Shaping a nanobody against lipoprotein LprG

This site on LprG, a lipoprotein from Pseudonocardiaceae, poses a mixed chemical problem. Its strands carry hydrophobic side chains that favor burial, while nearby loops carry aspartates and backbone groups that need polar partners once water is displaced.

Target sequence: MKRAIALVALLLAGCADAPQPRSLSTGEAERLALVRFTNYTAKSAKFLADIPSPGGKLLLTGRVDFVDHLGYAAMRTEGRDDPASAGLLQWNLSRLAYLTNPATEPVDPPPDGDWQIRPFQEAGSEIDGALRLLVNLAADRPDNAQLLQQSSARWLRKDNVGGVGVDVLEGPQQAGKTPSADGARVRYWVDADGRLKRIEARLGDQREFAKFDILGTAPAVAVIPPLAP

Starting nanobody: QWQLVESGGGLVQAGGSLRLSCTASGFTFRGYNMGWYRQTAGNEREWVAWISKRGNTKYADSVKGRFTISRDNAKNTVYLQMNSLKPEDTAVYYCAAYKFNLRTLFPKYYWGQGTPVTVSS

Modelled complex:
Amino acid sequence: MKRAIALVALLLAGCADAPQPRSLSTGEAERLALVRFTNYTAKSAKFLADIPSPGGKLLLTGRVDFVDHLGYAAMRTEGRDDPASAGLLQWNLSRLAYLTNPATEPVDPPPDGDWQIRPFQEAGSEIDGALRLLVNLAADRPDNAQLLQQSSARWLRKDNVGGVGVDVLEGPQQAGKTPSADGARVRYWVDADGRLKRIEARLGDQREFAKFDILGTAPAVAVIPPLAP
Amino acid sequence: QWQLVESGGGLVQAGGSLRLSCTASGFTFRGYNMGWYRQTAGNEREWVAWISKRGNTKYADSVKGRFTISRDNAKNTVYLQMNSLKPEDTAVYYCAAYKFNLRTLFPKYYWGQGTPVTVSS
């Protein structure tokens, strides 16, 4: 009886499974392939972003136009209350513009002021990578689901975002080069319809993931004059 | 070479008023957003008030309605009018000029030397 209890306990422990990462199913690959297309058809999104950086975590509240590749956000540094560390940010595919402003959300219409502008930097800024990621989250057609299913992309687990059931999918590992043993740099929270609810990405040299919550369609972005074509 | 010099601090009774001044030299004052900060021993500097180069203002909740920041670009001076002072307002008060570092997107601060304010009960 005492040995039988120990044997039963070992058998029960051996039968208890935790969810394990695995290759994508066909349906999971199809939904991941749709993510950028569903953003394109939605045309826009509101977002929240938490972006690790050497100077502190940057917090963005904003929106993106997926069709025109234009973003508008309020930015602050976590743990700082003063307006010196707060501003408004607009960007397109090539340049960003910044205005020191105490707003906690984008101001409409964008305020007049001394908007400071620069091109995106090639060398590895976390904020530049985050802004480029956001304006590139859409494509005018689905990605190739079969290639995704045959890739190193993985299903990690089920999850919930804002009461919506999602699958957490790890993107393919970049062939031939990785800065770390962890492999993939991007994770996607995808609902049953192929809508992206959250993305996590490693940016620059940071091991901590930046987090982007995708909330829903957004008002149009009025382009400030310094970013106009 | 460039400087921010605060003045107007001192000892005052609770309920009283003080006006702090901060005069800039050696740089183009009107091109800078300005702020007031305060610090007690052993603590981090606390933001108090902010004024943009265009005159827009913001205040910490602890001083809102009691303190007023203003600027005079002709005199290269930022002011802090402090009314209804409380013992909790006792601190060294610093003015700051700052400009956003567009490359890193973090502010760079230029500090004054500070002026002590004591509010007695």
């Amino acid at each position: 009886m005492k040995r039988a209890i120990a044997l039963v306990a070992l058998l029960l422990a051996g039968c208890a499974d935790a969810p394990q990462p695995r290759s994508l199913s066909t349906g999971e690959a199809e939904r991941l392939a749709l993510v950028r297309f569903t953003n394109y058809t939605a045309k826009s999104a509101k977002f929240l972003a938490d972006i690790p950086s050497p100077g502190g975590k940057l917090l963005l509240t904003g929106r993106v136009d997926f069709v025109d590749h234009l973003g508008y956000a309020a930015m602050r540094t976590e743990g700082r209350d003063d307006p010196a560390s707060a501003g408004l940010l607009q960007w397109n595919l090539s340049r960003l513009a910044y205005l020191t402003n105490p707003a906690t959300e984008p101001v409409d219409p964008p305020p007049d002021g001394d908007w400071q502008i620069r091109p995106f930097q090639e060398a590895g800024s976390e904020i530049d990578g985050a802004l480029r990621l956001l304006v590139n989250l859409a494509a005018d057609r689905p990605d190739n689901a079969q290639l995704l299913q045959q890739s190193s992309a993985r299903w990690l687990r089920k999850d919930n975002v804002g009461g919506v059931g999602v699958d957490v999918l790890e993107g393919p590992q970049q062939a031939g080069k990785t800065p770390s043993a962890d492999g993939a740099r991007v994770r996607y929270w995808v609902d049953a319809d192929g809508r992206l609810k959250r993305i996590e990405a490693r940016l620059g040299d940071q091991r901590e993931f930046a987090k982007f919550d995708i909330l829903g369609t957004a008002p149009a972005v009025a382009v400030i004059p310094p970013l106009a074509p | 070479q460039w400087q921010l010099v605060e003045s107007g601090g001192g000892l005052v009774q609770a309920g009283g008023s003080l006006r702090l001044s901060c005069t800039a030299s050696g740089f183009t004052f009107r091109g800078y957003n300005m702020g007031w900060y305060r610090q007690t021993a052993g603590n981090e500097r606390e933001w108090v008030a902010w004024i943009s180069k265009r005159g827009n203002t913001k205040y910490a909740d602890s001083v809102k309605g009691r303190f007023t920041i203003s600027r005079d670009n002709a005199k290269n001076t930022v002011y802090l009018q402090m009314n209804s002072l409380k013992p909790e307002d006792t601190a060294v008060y610093y003015c700051a000029a700052y400009k956003f570092n567009l490359r890193t997107l973090f502010p760079k601060y230029y500090w004054g030397q500070g002026t002590p304010v004591t509010v007695s009960s």

All structures and outcomes here are computed, with no binding experiment behind them. Residues belong to the nanobody unless marked as the target's.

1. Would dropping Phe100→Val from the panel mean missing a better binder? Prediction: Yes, it binds better and becomes the running best. Either side chain at this CDR3 position rests against target Tyr98. With valine, Leu105 also reaches target Leu89 and Phe106 reaches target Gly56, so removing the ring may let the loop settle more closely.

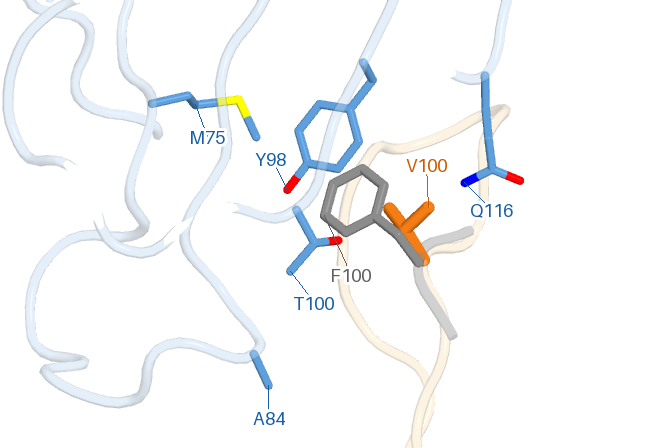
Phe100→Val, with the old side chain gray, the new one orange, and target residues including Tyr98 and Thr100 blue. Each close-up shows one of several predicted models, with close polar atoms joined by dashes; the text counts only contacts that most of the models share.

2. How do Lys53→Ala and Val100→Phe together change binding? Prediction: They erode it. Alanine in CDR2 gives up the salt bridge to target Asp114. Phenylalanine still meets target Tyr98, but Phe106 loses target Gly56. Undoing the previous replacement probably contributes, leaving the salt bridge's own value uncertain.

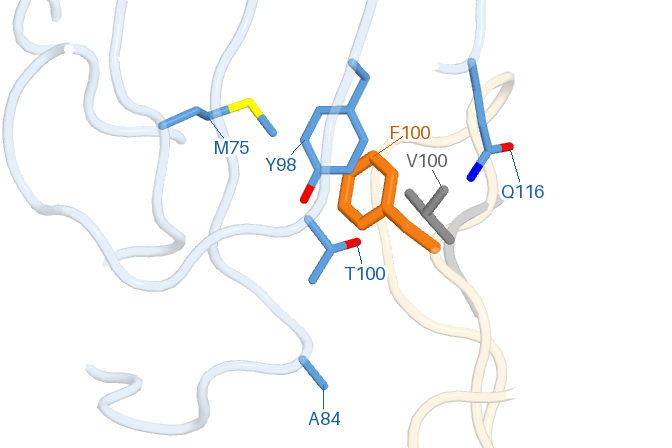
Val100→Phe beside target Met75, Tyr98 and Thr100.

3. Do Asn33→Asp and Leu102→Lys do anything to binding? Prediction: Yes, they weaken it. Position 33 in CDR1 only grazes target Thr100 either way. In CDR3, lysine keeps the backbone hydrogen bond to target Arg118 but loses leucine's packing against target Gln116 and Arg118. Elsewhere, Arg54's salt bridge to target Asp114 disappears. A positive charge may sit poorly beside arginine, though either replacement could be responsible.

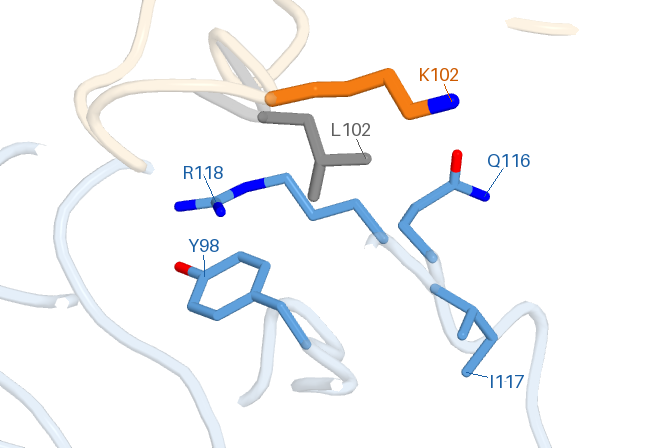
Leu102→Lys beside target Gln116, Ile117 and Arg118.

4. If I skip Arg103→Glu, do I miss a better binder? Prediction: No, it binds about the same, and the running best stands. Both residues hydrogen-bond to target Gln121 and, through the backbone, to target Arg118. Tolerating a charge reversal suggests that this CDR3 position depends little on charge.

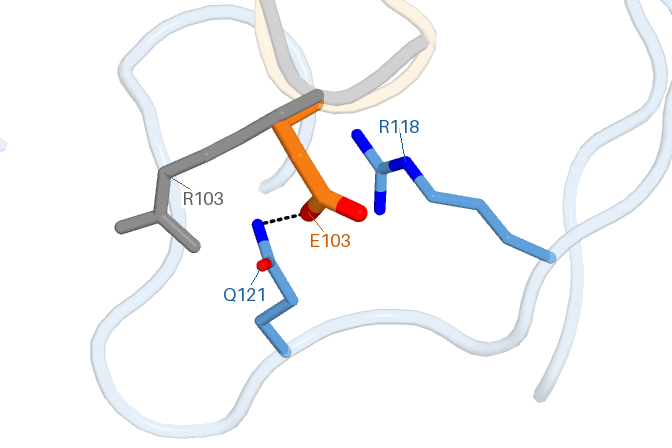
Arg103→Glu with target Arg118 and Gln121.

5. What do Gly31→Asn and Tyr98→Thr do to binding? Prediction: They boost it greatly, and both are carried forward. Position 31 in CDR1 has no lasting target contact before or after, while threonine in CDR3 lies against target Ala84 as tyrosine did. Framework Trp47 gains target Asp81, but Arg54 loses its salt bridge to target Asp114 and Phe106 leaves target Thr77. These shifts neither explain so large a gain nor show which replacement supplies it.

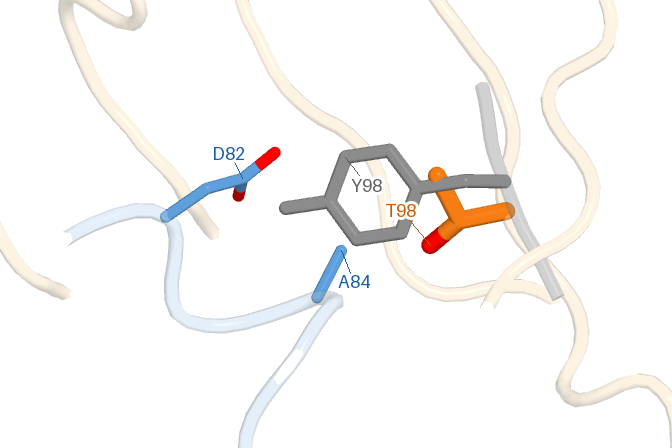
Nanobody Tyr98→Thr near target Asp82 and Ala84.

6. Do Lys58→Val and Leu102→Tyr affect binding at all? Prediction: Yes, they weaken it. Valine in CDR2 retains lysine's contacts with target Pro83 and Pro102. Tyrosine keeps the contact with target Gln116 and the backbone bond to target Arg118, but no longer packs against that arginine. This echoes trial 3 and suggests that leucine fits better, although neither trial isolates it.

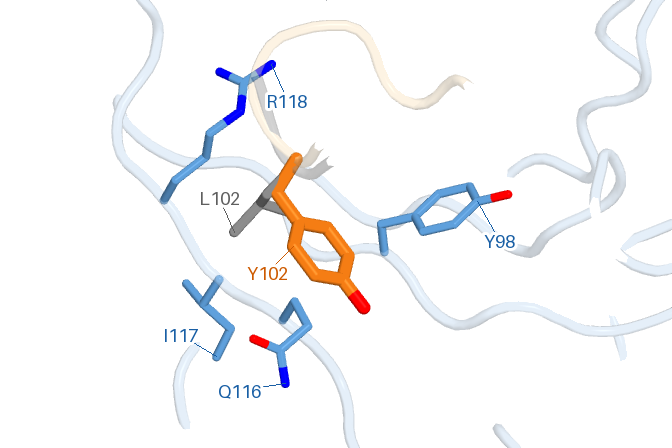
Leu102→Tyr beside target Gln116, Ile117 and Arg118.

7. Would leaving out Pro107→Tyr cost me a better binder? Prediction: No, drop it; binding declines sharply. Proline in CDR3 nestles against target Ala84 and Ser85. Tyrosine keeps both and adds hydrogen bonds to target Tyr98, Thr100 and the backbone of Ala86, while Trp47 loses target Asp81 and Lys58 loses target Pro102. Proline's ring restricts the backbone, and holding the loop in shape may matter more than the added bonds.

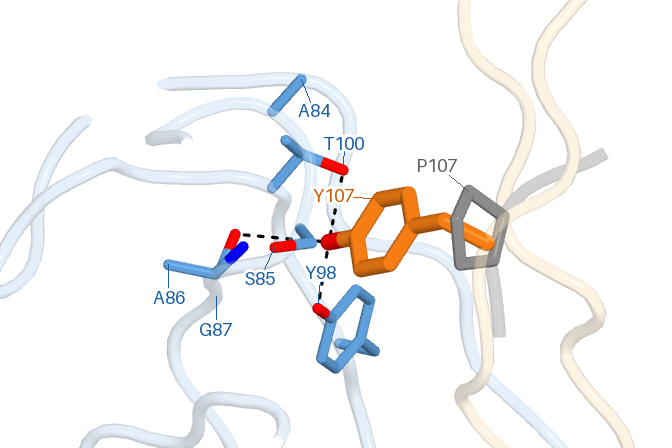
Pro107→Tyr among target Ala84, Ser85, Ala86, Tyr98 and Thr100.

8. How does binding respond to Lys53→Gly with Tyr109→Thr? Prediction: It erodes severely. Glycine forfeits the salt bridge to target Asp114. In CDR3, tyrosine hydrogen-bonds to target Asp82 and leans on target Ala84, whereas the shorter threonine merely brushes target Arg80 and Asp82. Trp47 and Trp50 also lose contacts along that target loop. Loosening the hold on both aspartates plausibly explains the decline, with each replacement's share unknown.

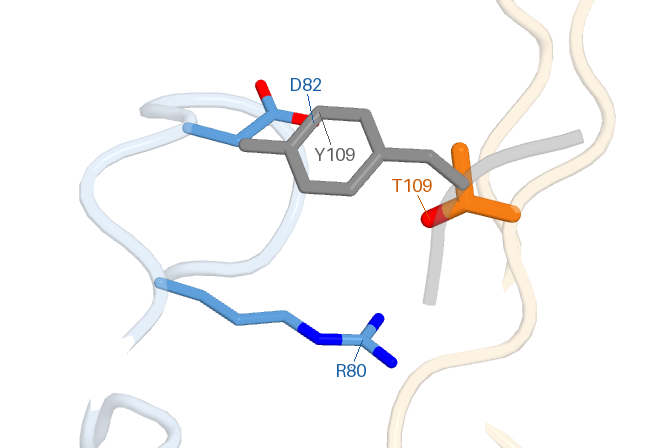
Tyr109→Thr near target Arg80 and Asp82, with the old binder laid onto the new pose.

9. Does Arg103→Asn make any difference to binding? Prediction: Not really, so arginine stays. Asparagine loses the packing against target Gln121 but preserves the backbone hydrogen bonds to target Arg118 and Gln121. As with glutamate, the main chain appears to do the work.

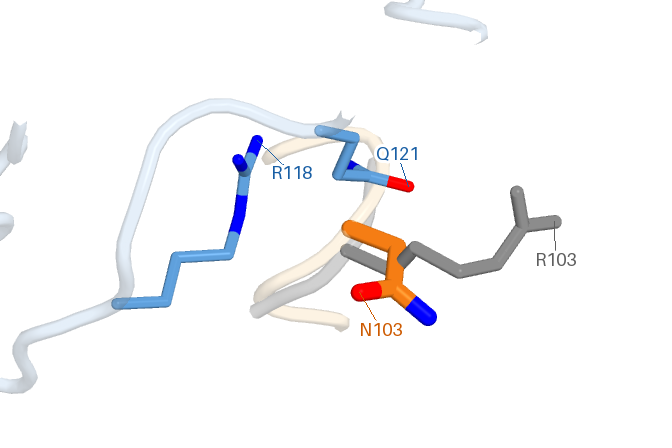
Arg103→Asn with target Arg118 and Gln121.

10. Would I overlook a better binder by dropping Val100→Ile? Prediction: No, it binds about the same, and valine remains. Both touch target Tyr98, and isoleucine's extra carbon finds no new partner. A compact, branched hydrophobic side chain seems sufficient.

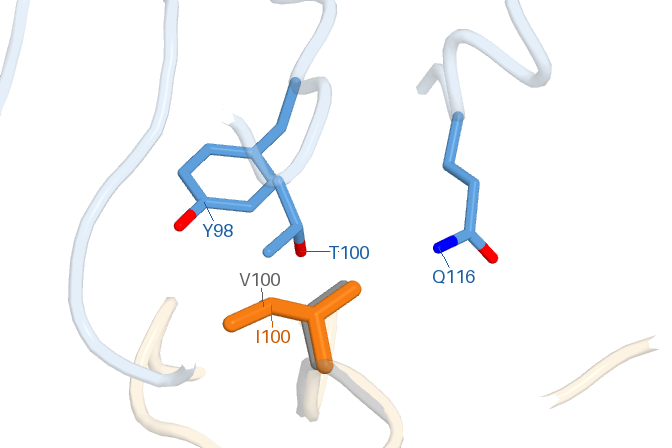
Val100→Ile beside target Tyr98, Thr100 and Gln116.

11. Briefly, how do Lys58→Tyr and Arg103→Ser change binding? Prediction: They boost it, giving a new running best. Tyrosine, like lysine, lies against target Pro83 and Pro102. Serine keeps the backbone bonds to target Arg118 and Gln121, while Trp50 trades target Pro102 for target Ala84 and Thr100. Aromatic rings often stack well on proline, which may help here, but the two replacements are not tested separately.

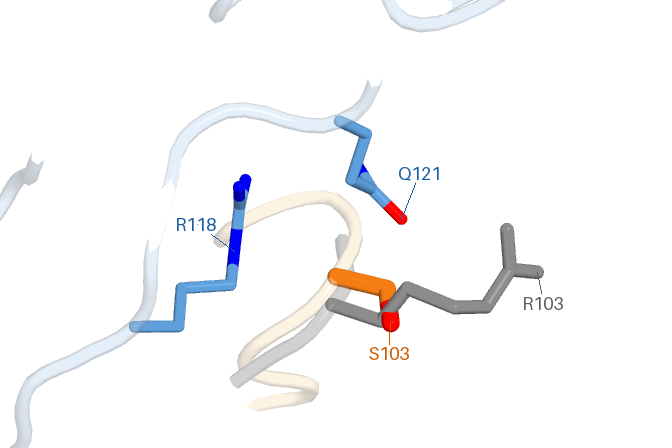
Arg103→Ser with target Arg118 and Gln121.

12. Do Tyr58→His and Phe106→Leu have any effect on binding? Prediction: Yes, they weaken it. Histidine still meets both target prolines. Phenylalanine spreads across target Ser53, Gly55, Gly56, Lys57, Leu58 and Thr77, whereas leucine reaches only target Gly55 and Leu58. A flat ring probably covers this glycine-rich stretch better, though histidine may share the cost.

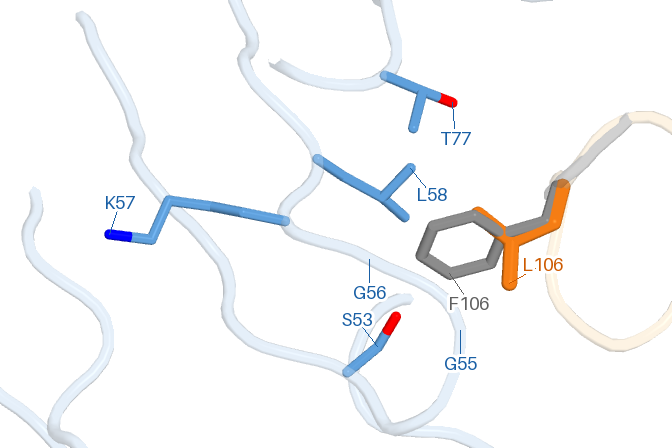
Phe106→Leu among target Ser53, Gly55, Gly56, Lys57, Leu58 and Thr77.

13. If Pro107→Gln leaves the panel, does a better binder go with it? Prediction: No, binding declines steeply with this replacement. Glutamine hydrogen-bonds to target Thr100 and the backbone of target Ala84 but loses target Ser85, and Phe106 slips off target Lys57. Two quite different side chains add hydrogen bonds here and still fare badly, supporting a structural role for proline.

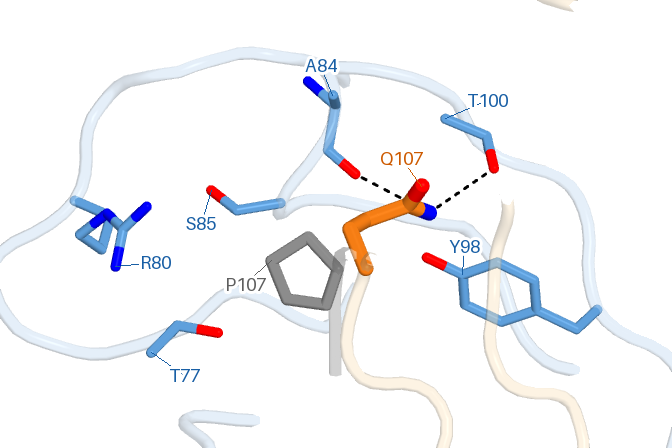
Pro107→Gln near target Ala84, Ser85 and Thr100.

14. What do Leu102→Pro and Leu105→Phe do to binding? Prediction: They erode it greatly. Proline retains the backbone bond to target Arg118 but sheds the packing against target Gln116 and Arg118. Phenylalanine keeps leucine's contacts with target Met75, Leu89, Tyr98 and Ile127 and adds target Leu96 and Arg118, yet neighboring Phe106 loses target Gly56 and Lys57. Either the added bulk or the constrained backbone could distort CDR3.

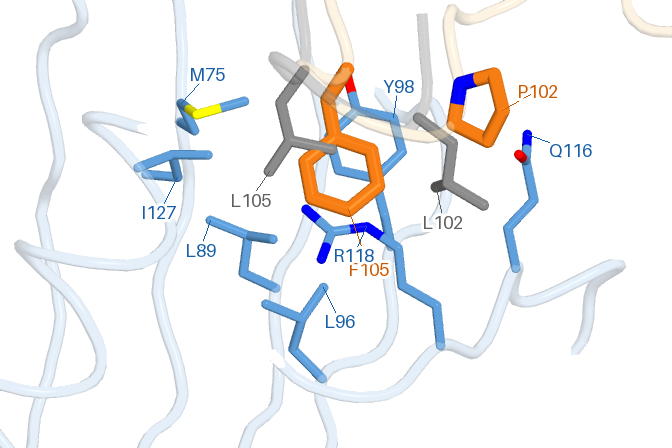
Leu102→Pro and Leu105→Phe among target Met75, Leu89, Leu96, Tyr98, Gln116, Arg118 and Ile127.

The overall best design comes from trial 11 and is predicted to bind far better than the start, with a confidently modelled interface. It carries Gly31→Asn, Lys58→Tyr, Tyr98→Thr, Phe100→Val and Arg103→Ser.

Final nanobody: QWQLVESGGGLVQAGGSLRLSCTASGFTFRNYNMGWYRQTAGNEREWVAWISKRGNTYYADSVKGRFTISRDNAKNTVYLQMNSLKPEDTAVYYCAATKVNLSTLFPKYYWGQGTPVTVSS

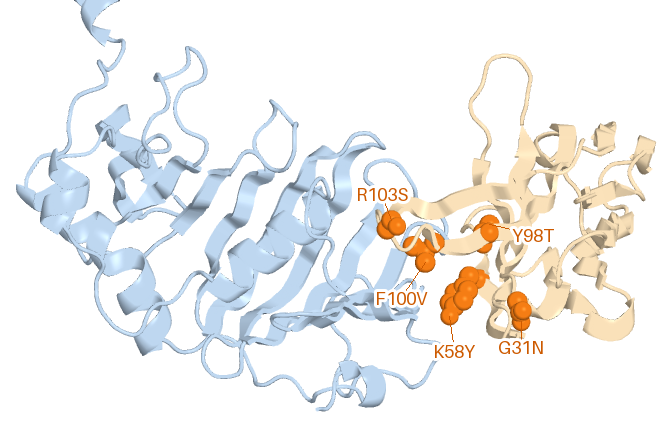
The final complex, with the target pale blue, the nanobody pale orange and side chains that differ from the start as orange spheres.

What does this target want from a binder? The predictions favor a closely fitted, hydrophobic CDR3: valine or isoleucine at 100, Leu102 against target Gln116 and Arg118, Leu105 in the patch around target Met75, and Phe106 across target Gly55 and Gly56. They strongly favor proline at 107, while position 103 bonds through its backbone and accepts varied polar side chains.

Around that core, the favored design places Tyr37 and Tyr109 at target Asp82, Lys53 at target Asp114, and Trp47, Trp50 and Tyr58 around target Pro83. Asn31 and Thr98 are favored as a pair, for unclear reasons. The predictions discourage phenylalanine at 100 and trading Pro107 for extra hydrogen bonds. On the less certain evidence of paired replacements, they also discourage changing Leu102, enlarging Leu105, or shrinking Lys53, Phe106 or Tyr109.